Interviewer: How does a small protein grip a surface that combines a strand's backbone, which needs hydrogen-bond partners, with greasy side chains and scattered charges? That is the problem on this alpha/beta hydrolase from Bacteroidota.

The target sequence is: MKNGKDTIAFNFTIESVLFESSNGNNLNGWVLKPKNVKPTITLLHFHGNAGFLLSQYERITPMIKYGFQIFVFDYSGFGFSEGKATRKNVLIDANSALSYVKSRSDINDTKLVIYGQSLGGNLSAVVANERQVDIDGLVIEGAFSSHKDIAAERAGIFGRVFVSEKYSAYKAIRNFTKPVLIIHSKQDEVVPFEMGLKIFDNANSPKEFYEIKECHLCGPIIYANNISQKIKNMLTDYKEQ

The starting minibinder is: MIINLKAGIEVKLPDEVSLDAALGTIRIVFTADAEAAKQLVDIIAENIHVPGYTREEFRRIGEEFLAELERERQ

This is the structural model for those sequences.
Amino acid sequence: MKNGKDTIAFNFTIESVLFESSNGNNLNGWVLKPKNVKPTITLLHFHGNAGFLLSQYERITPMIKYGFQIFVFDYSGFGFSEGKATRKNVLIDANSALSYVKSRSDINDTKLVIYGQSLGGNLSAVVANERQVDIDGLVIEGAFSSHKDIAAERAGIFGRVFVSEKYSAYKAIRNFTKPVLIIHSKQDEVVPFEMGLKIFDNANSPKEFYEIKECHLCGPIIYANNISQKIKNMLTDYKEQ
Amino acid sequence: MIINLKAGIEVKLPDEVSLDAALGTIRIVFTADAEAAKQLVDIIAENIHVPGYTREEFRRIGEEFLAELERERQ
């Protein structure tokens, strides 16, 4: 297998924006638009908790090549955004980013899908559940099922006992009724595959599980075309009830 | 300002931008094309006001940031 990157060039634009979170922090965001197609779908990206900024965004930017408009942003205390990196702040920031993108006419004219990765995947289930009327679909990749579950995986029985459940993807997803795509690598070395299955098992139809084989969050790097098709299909097949 | 880069990348930035917004934008361009990101550093240094920094100071910071990104990409 090649290095996992799509080598086909694709013209696009990047617009830098600054928006205020409800916690008062100014956050940096970027609107990515393909130049050669009119986008009909926007991906609102909720990034993971990786410390280095490059790796977080290269795990979603390959999707631009398949006609998606993408909004990426840095949570409070991540990258170049103000404030402190806390679970409370990232939840507030994610909700504020959703409100911001809904206020833009270029995004509001498209179907809106939250694409959450790792920490952002857990977060996306919570935000999507709270804001169902504002979005058209949800993609969760490489996500832990709850803070307690991932803490237990890393710290054993003490992790479950001493970690308060701030928010839980598998519980939140029970009430979400729009299309869901769960992506998880069988060889995920950071978040056990079974946590993706737990989120999927708790989700409502319409839902799909896409098992991949490579590393943590390798979906768009290796399988952007397949993921693109799955997102497009779930939106066109969905009938509002 | 509209900036046209290699690899068909177009960047929209204000004529005045914070250091954080400039570096954040350079980082995203880098994920698509490292040479386009190098172009962007030069263009910002020459054409965009970055409060608190001279052109030479911004260029140095931008070049060091690119070197860091290159090391990460290895």

Designer: The binder's second strand pairs with the target's strand at Phe12 and Ile14. Its first helix lies against target Trp30, Leu32 and Tyr57, and its third reaches target Phe52 and Leu54. All structures and effects here come from computation, not from experiment.

Interviewer: The starting sequence is our working design. What does Gly24→Ile do?

Designer: Binder Gly24, in the first helix, only grazes target Trp30 and Phe80. The swap ranks worse. Isoleucine packs against both rings and target Tyr57, but binder Leu23 loses Phe80 and binder Arg27 loses Tyr57. The added bulk probably displaces its neighbours.

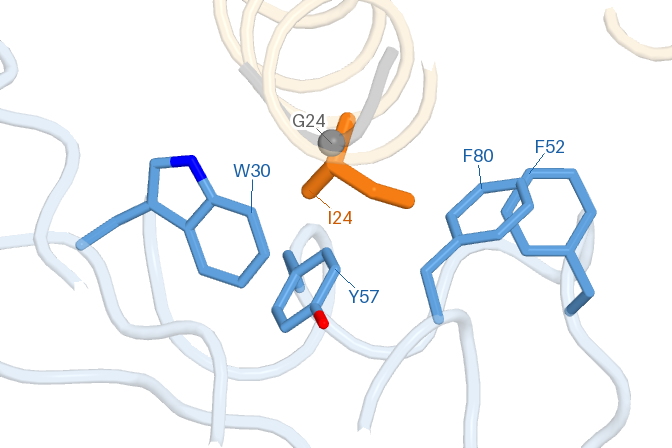
Gly24→Ile near target Trp30, Tyr57 and Phe80, with the old side chain gray, the new one orange and target residues blue. In every panel, a dashed line is a polar contact in that particular model; the text counts only contacts that most of the models share.

Interviewer: And Val11→Ile?

Designer: Binder Val11, on the pairing strand, brushes target Ile14. Predicted binding is weaker with the swap. Isoleucine rests against Ile14, but binder Ile28 loses target Leu32, and binder Thr31 loses its hydrogen bond to target Thr61. The extra carbon may nudge the helix out of place.

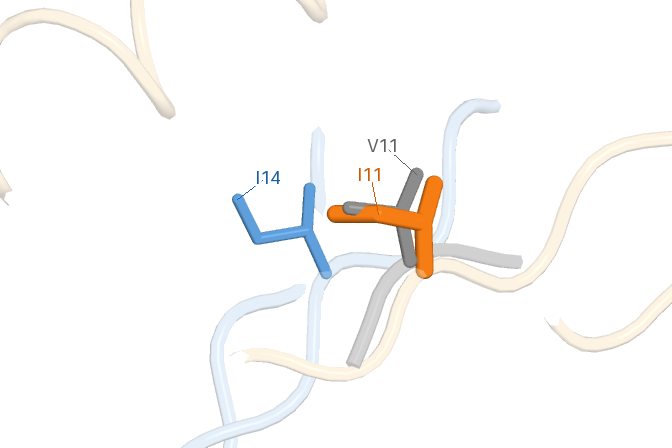
Val11→Ile beside target Ile14.

Interviewer: What about Ile9→Arg, Thr31→Ile and Glu72→Arg together?

Designer: Binder Ile9 packs against target Phe12, Thr31 meets target Leu54, Glu58 and Thr61, and Glu72 lies on target Phe52 and Leu54. This design ranks far worse. Both arginines make only glancing contact. Ile31 touches target Tyr57 and Glu58 but has no hydroxyl for Thr61, and binder Gly8 loses its backbone bond to Phe12. Any of the swaps could be responsible.

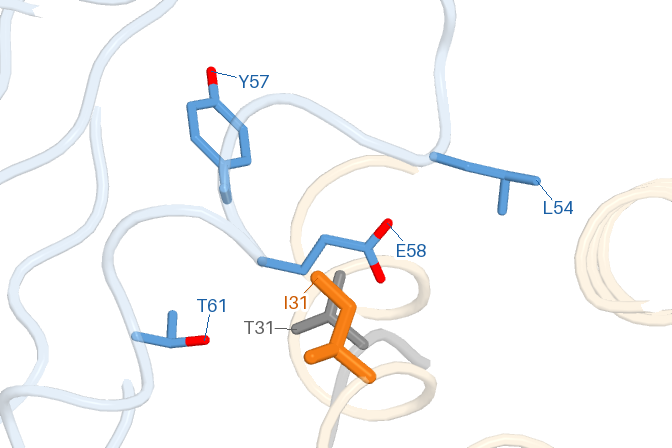
Thr31→Ile among target Leu54, Tyr57, Glu58 and Thr61.

Interviewer: How does Glu72→Asn fare alone?

Designer: Binder Glu72, in the third helix, covers target Phe52 and Leu54. The design underperforms in silico. Asparagine hardly reaches Phe52, and binder Thr31 loses its bond to target Thr61. Glutamate's longer carbon stem may supply the packing, which a charged residue can do while its tip stays wet.

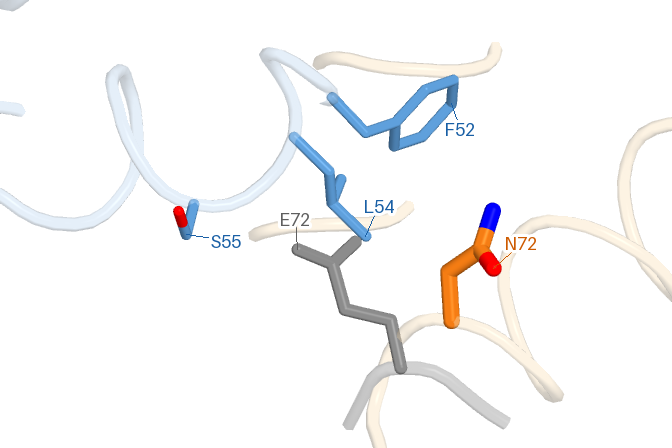
Glu72→Asn near target Phe52, Leu54 and Ser55.

Interviewer: What happens with Val29→Lys?

Designer: Binder Val29, in the first helix, lightly touches target Ile14. The swap ranks far worse, and no reliable bound arrangement emerges. A long, charged side chain may not fit where helix and strand meet, though there are no contacts to check that against.

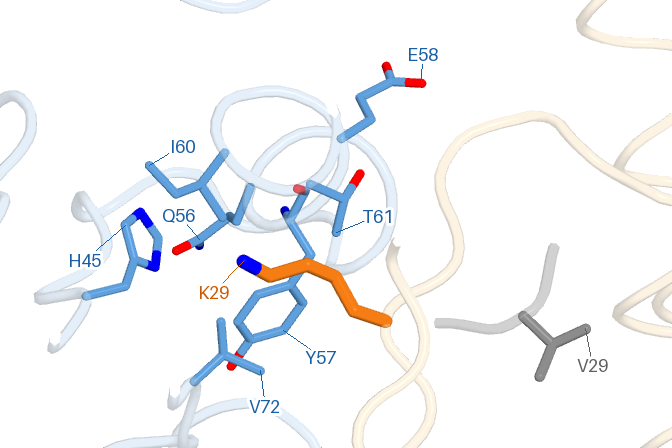
Val29→Lys laid onto the earlier design's pose, with target Tyr57, Glu58 and Thr61.

Interviewer: Take Glu10→Asp, Asp20→Pro and Leu23→Lys.

Designer: Binder Glu10 pairs with the target's backbone at Phe12 and Ile14 and forms a salt bridge with target Lys35. Binder Asp20 and Leu23 lean on target Phe80. The combination is expected to hurt greatly, and the model cannot place the binder with confidence. Proline can disrupt a helix and lysine puts charge on a greasy contact, but neither is tested alone.

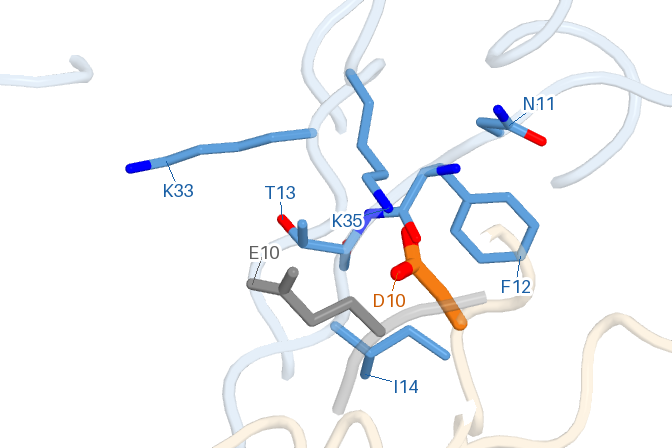
Glu10→Asp laid onto the earlier design's pose, near target Phe12, Thr13, Ile14 and Lys35.

Interviewer: What of Gly24→Met?

Designer: Again, binder Gly24 just skims target Trp30 and Phe80. Methionine ranks worse. It packs on both, but binder Phe65 loses Phe80 and the salt bridge to target Lys35 goes. Branched and flexible side chains both fall short of glycine, which suggests there is little room.

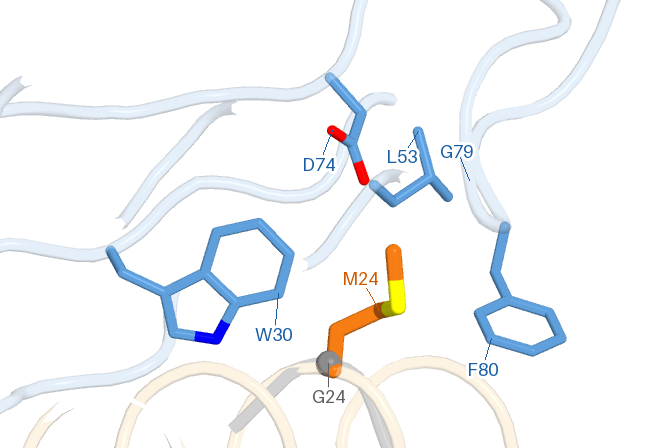
Gly24→Met near target Trp30 and Phe80.

Interviewer: And Gly8→Tyr?

Designer: Binder Gly8 makes a backbone hydrogen bond with target Phe12. Predicted binding is much weaker. Tyrosine finds no lasting contact, the binder shifts, and its links to target Lys35, Leu53 and Thr61 are lost. A large ring probably cannot be accommodated with the strands paired as before.

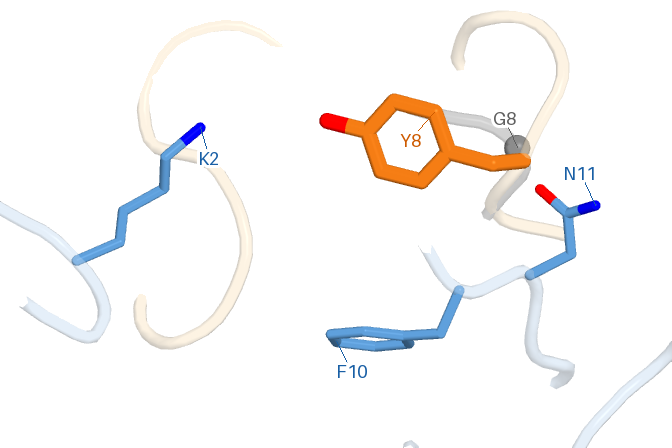
Gly8→Tyr near target Phe10 and Asn11.

Interviewer: How about Ala7→Glu, Gly8→Ala, Glu10→Ile and Leu13→Val?

Designer: Binder Ala7, in a loop, grazes target Phe10 and Asn11, and Leu13 grazes target Ser16. Gly8 and Glu10 pair with the target strand, Glu10 also bridging to target Lys35. The design ranks worse. Ala8 and Ile10 keep the pairing, Glu7 makes a backbone hydrogen bond to Lys35, and Val13 remains peripheral. Isoleucine cannot form the salt bridge, but the contacts don't single out a cause.

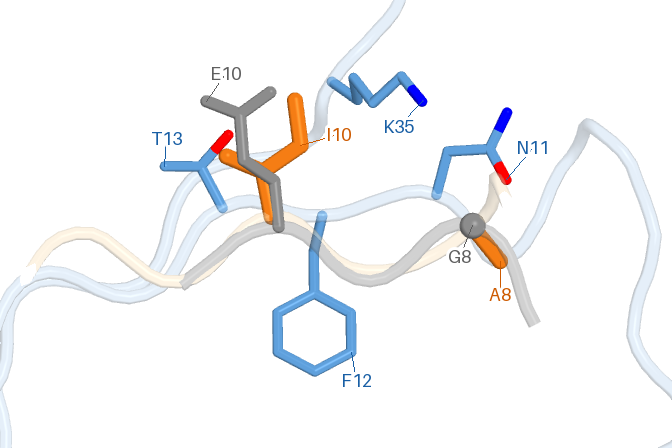
Glu10→Ile and Gly8→Ala beside target Asn11, Phe12, Thr13 and Lys35.

Interviewer: What does Val29→Ala do?

Designer: Binder Val29 has just its light touch on target Ile14. This swap outperforms in silico and becomes the working design. Alanine touches Ile14 just as lightly, but binder Ile9 and Val11 now pack against it, and Gly8 gains a backbone bond to target Lys35. A smaller side chain may let the strand settle closer. Glu10's salt bridge disappears, so it seems dispensable.

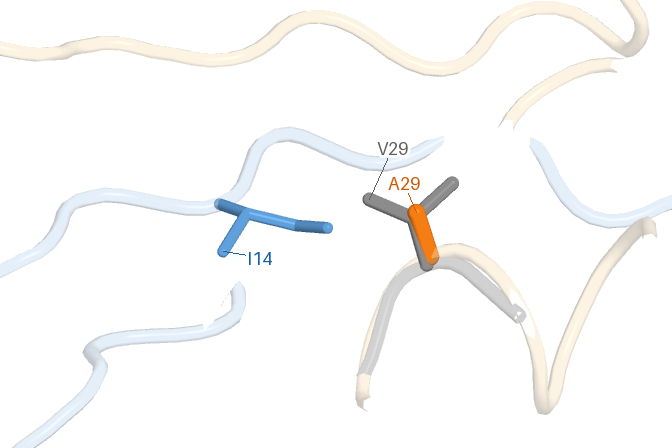
Val29→Ala beside target Ile14.

Interviewer: From there, what about Lys12→Glu, Thr25→Ser, Arg27→Met and Ala32→Val?

Designer: Binder Lys12 pairs with the target's backbone at Ile14 and Ser16 and lies against target Glu15. Thr25 hydrogen-bonds to target Trp30. Arg27 packs on target Leu53, Tyr57 and Phe80 and bridges to Asp74, while Ala32 meets target Phe10 and Phe12. The result ranks far worse. Glu12 loses the Ser16 bond and puts negative charge near Glu15, a plausible source of repulsion. Ser25 keeps its bond, Met27 exchanges Phe80 and Asp74 for target Leu54, and Val32 loses Phe10, so the blame may be shared.

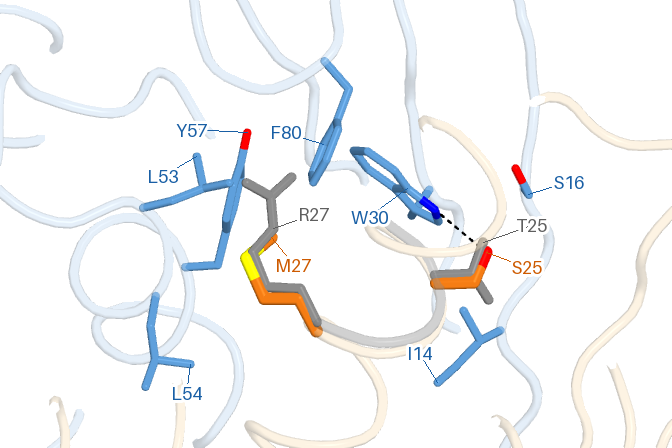
Arg27→Met and Thr25→Ser near target Trp30, Leu53, Leu54 and Tyr57.

Interviewer: And Lys12→Ile, Asp20→Gly, Ile26→Ala and Arg27→Glu?

Designer: Binder Lys12 and Arg27 have the contacts just described, Asp20 rests on target Phe80, and Ile26 has no stable contact with the target. Predicted binding is stronger, so this becomes the working design. Ile12 keeps the backbone pairing and packs along target Thr13 and Glu15. Gly20 only grazes the target, Ala26 stays clear, and Glu27 retains just target Tyr57, which binder Thr31 now also reaches. Isoleucine's preference for strands may contribute, but the credit belongs to the group.

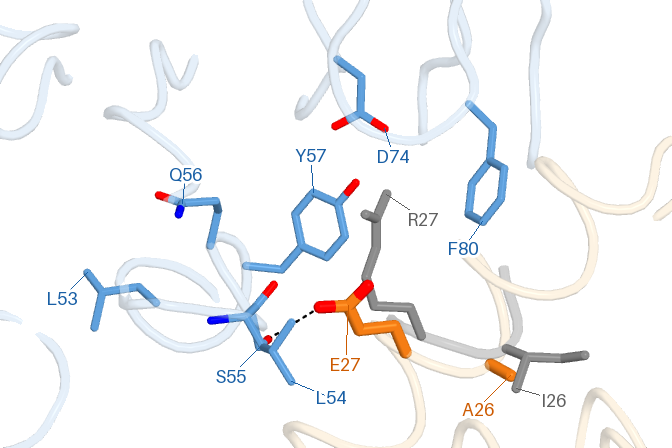
Arg27→Glu and Ile26→Ala near target Leu53, Tyr57, Asp74 and Phe80.

Interviewer: What comes of Lys6→Leu, Ile12→Lys, Glu27→Ala and Ala29→Val?

Designer: Binder Lys6, in the first strand, has no consistent target contact. Ile12 lies along target Thr13 and Glu15, Glu27 meets target Tyr57, and Ala29 brushes target Ile14. The ranking is about level, and the working design stays. Leu6 remains clear, Lys12 keeps the pairing but not Thr13, and Ala27 still packs on Tyr57. With Val29 back, binder Ile9 loses Ile14. Gains and losses may cancel, or each may be small.

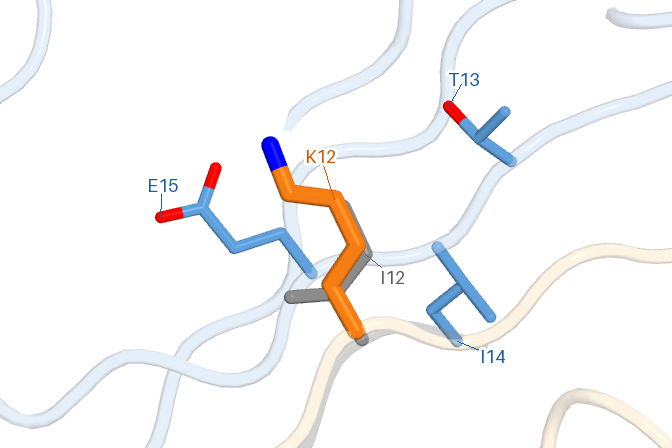
Ile12→Lys beside target Thr13, Ile14 and Glu15.

Interviewer: Consider Thr25→Val, Ala29→Tyr and Leu69→Ile.

Designer: Binder Thr25 hydrogen-bonds to target Trp30, Ala29 sits by target Ile14, and Leu69 packs on target Leu54. This design underperforms badly in silico, with no trustworthy placement of the binder. Valine removes the hydroxyl, and tyrosine adds bulk where lysine also fares poorly. Either could explain it, and Ile69 cannot be cleared.

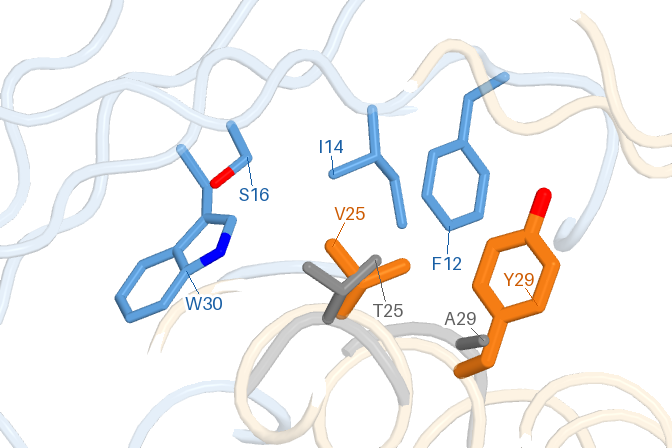
Thr25→Val and Ala29→Tyr near target Phe12, Ile14, Ser16 and Trp30.

Interviewer: What about Glu10→Asp, Ala21→Tyr and Arg73→Asn?

Designer: Binder Glu10 pairs with the target strand and hydrogen-bonds to target Thr13. Ala21 skims target Ser16, Asn28 and Trp30, and Arg73 skims target Glu58. The design ranks far worse. Yet Asp10 keeps the pairing and bridges to target Lys35, Tyr21 adds contacts with target Val17, Leu18 and Asn28, and Asn73 still grazes Glu58. These contacts don't explain the drop, though aspartate is generally a poor strand former.

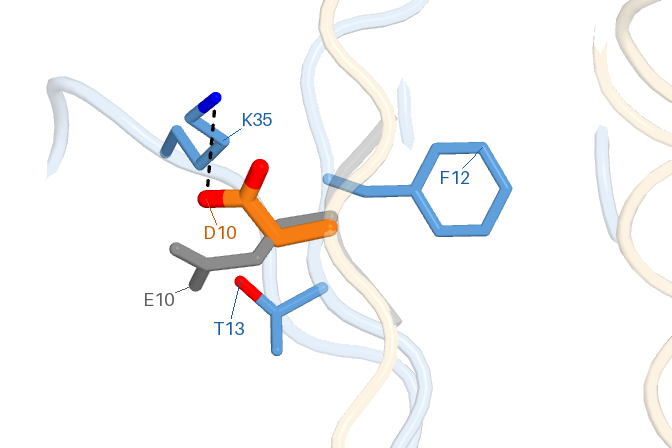
Glu10→Asp beside target Phe12, Thr13 and Lys35.

Interviewer: And Asp15→Asn, Glu27→Ala and Phe30→Trp?

Designer: Binder Glu27 packs against target Tyr57, while Asp15, in a loop, and Phe30, in the first helix, hold no steady contact in the working design. The swaps are expected to help and are carried forward. Ala27 keeps Tyr57, and Asn15 and Trp30 still make no lasting contact, so the interface shows no clear cause. Shedding negative charge or steadying the binder's fold might matter.

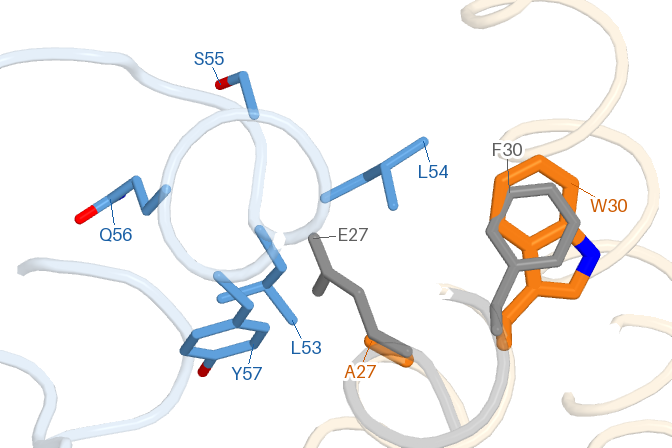
Glu27→Ala and Phe30→Trp near target Leu53, Leu54 and Tyr57.

Interviewer: Which design comes out best overall?

Designer: That last one, which ranks far better than the start and has a confidently predicted interface. It carries Lys12→Ile, Asp15→Asn, Asp20→Gly, Ile26→Ala, Arg27→Ala, Val29→Ala and Phe30→Trp.

Its sequence is: MIINLKAGIEVILPNEVSLGAALGTAAIAWTADAEAAKQLVDIIAENIHVPGYTREEFRRIGEEFLAELERERQ

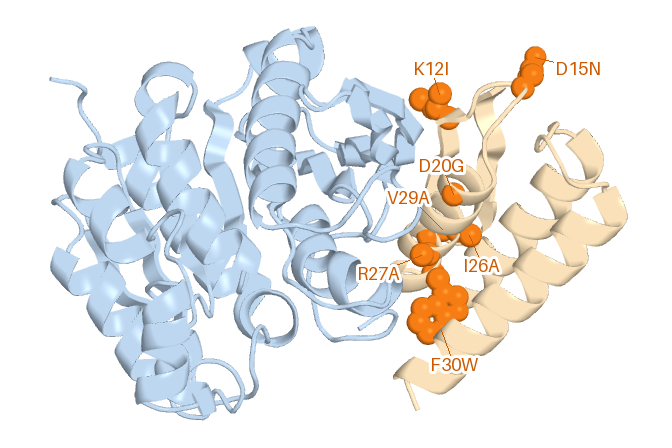
The whole final complex, with the target pale blue, the binder pale orange and side chains that differ from the start as orange spheres.

Interviewer: So what does this target want from a binder?

Designer: The predictions favor a strand whose positions 8, 10 and 12 pair with the backbone of target Phe12, Ile14 and Ser16, with binder Ile9 and Val11 supplying hydrophobic packing. In the first helix, binder Leu23, Ile28 and Ala32 cover the target's greasy patch, including Phe10, Phe12, Trp30, Leu32, Tyr57 and Phe80. The hydroxyl-bearing Thr25 and Thr31 hydrogen-bond to target Trp30 and Thr61. In the third helix, binder Leu69 meets target Leu54, the long stems of Glu68 and Glu72 lie on target Phe52, and Arg73 bridges to target Glu58.

They also favor small residues at binder positions 8, 24 and 29, and alanine suffices at 27. Salt bridges to target Lys35 and Asp74 appear optional. Avoid bulk at those tight positions, shortening Glu72 to asparagine, and probably an acid facing target Glu15. A new contact is no guarantee of stronger predicted binding, especially when it costs the neighbours theirs.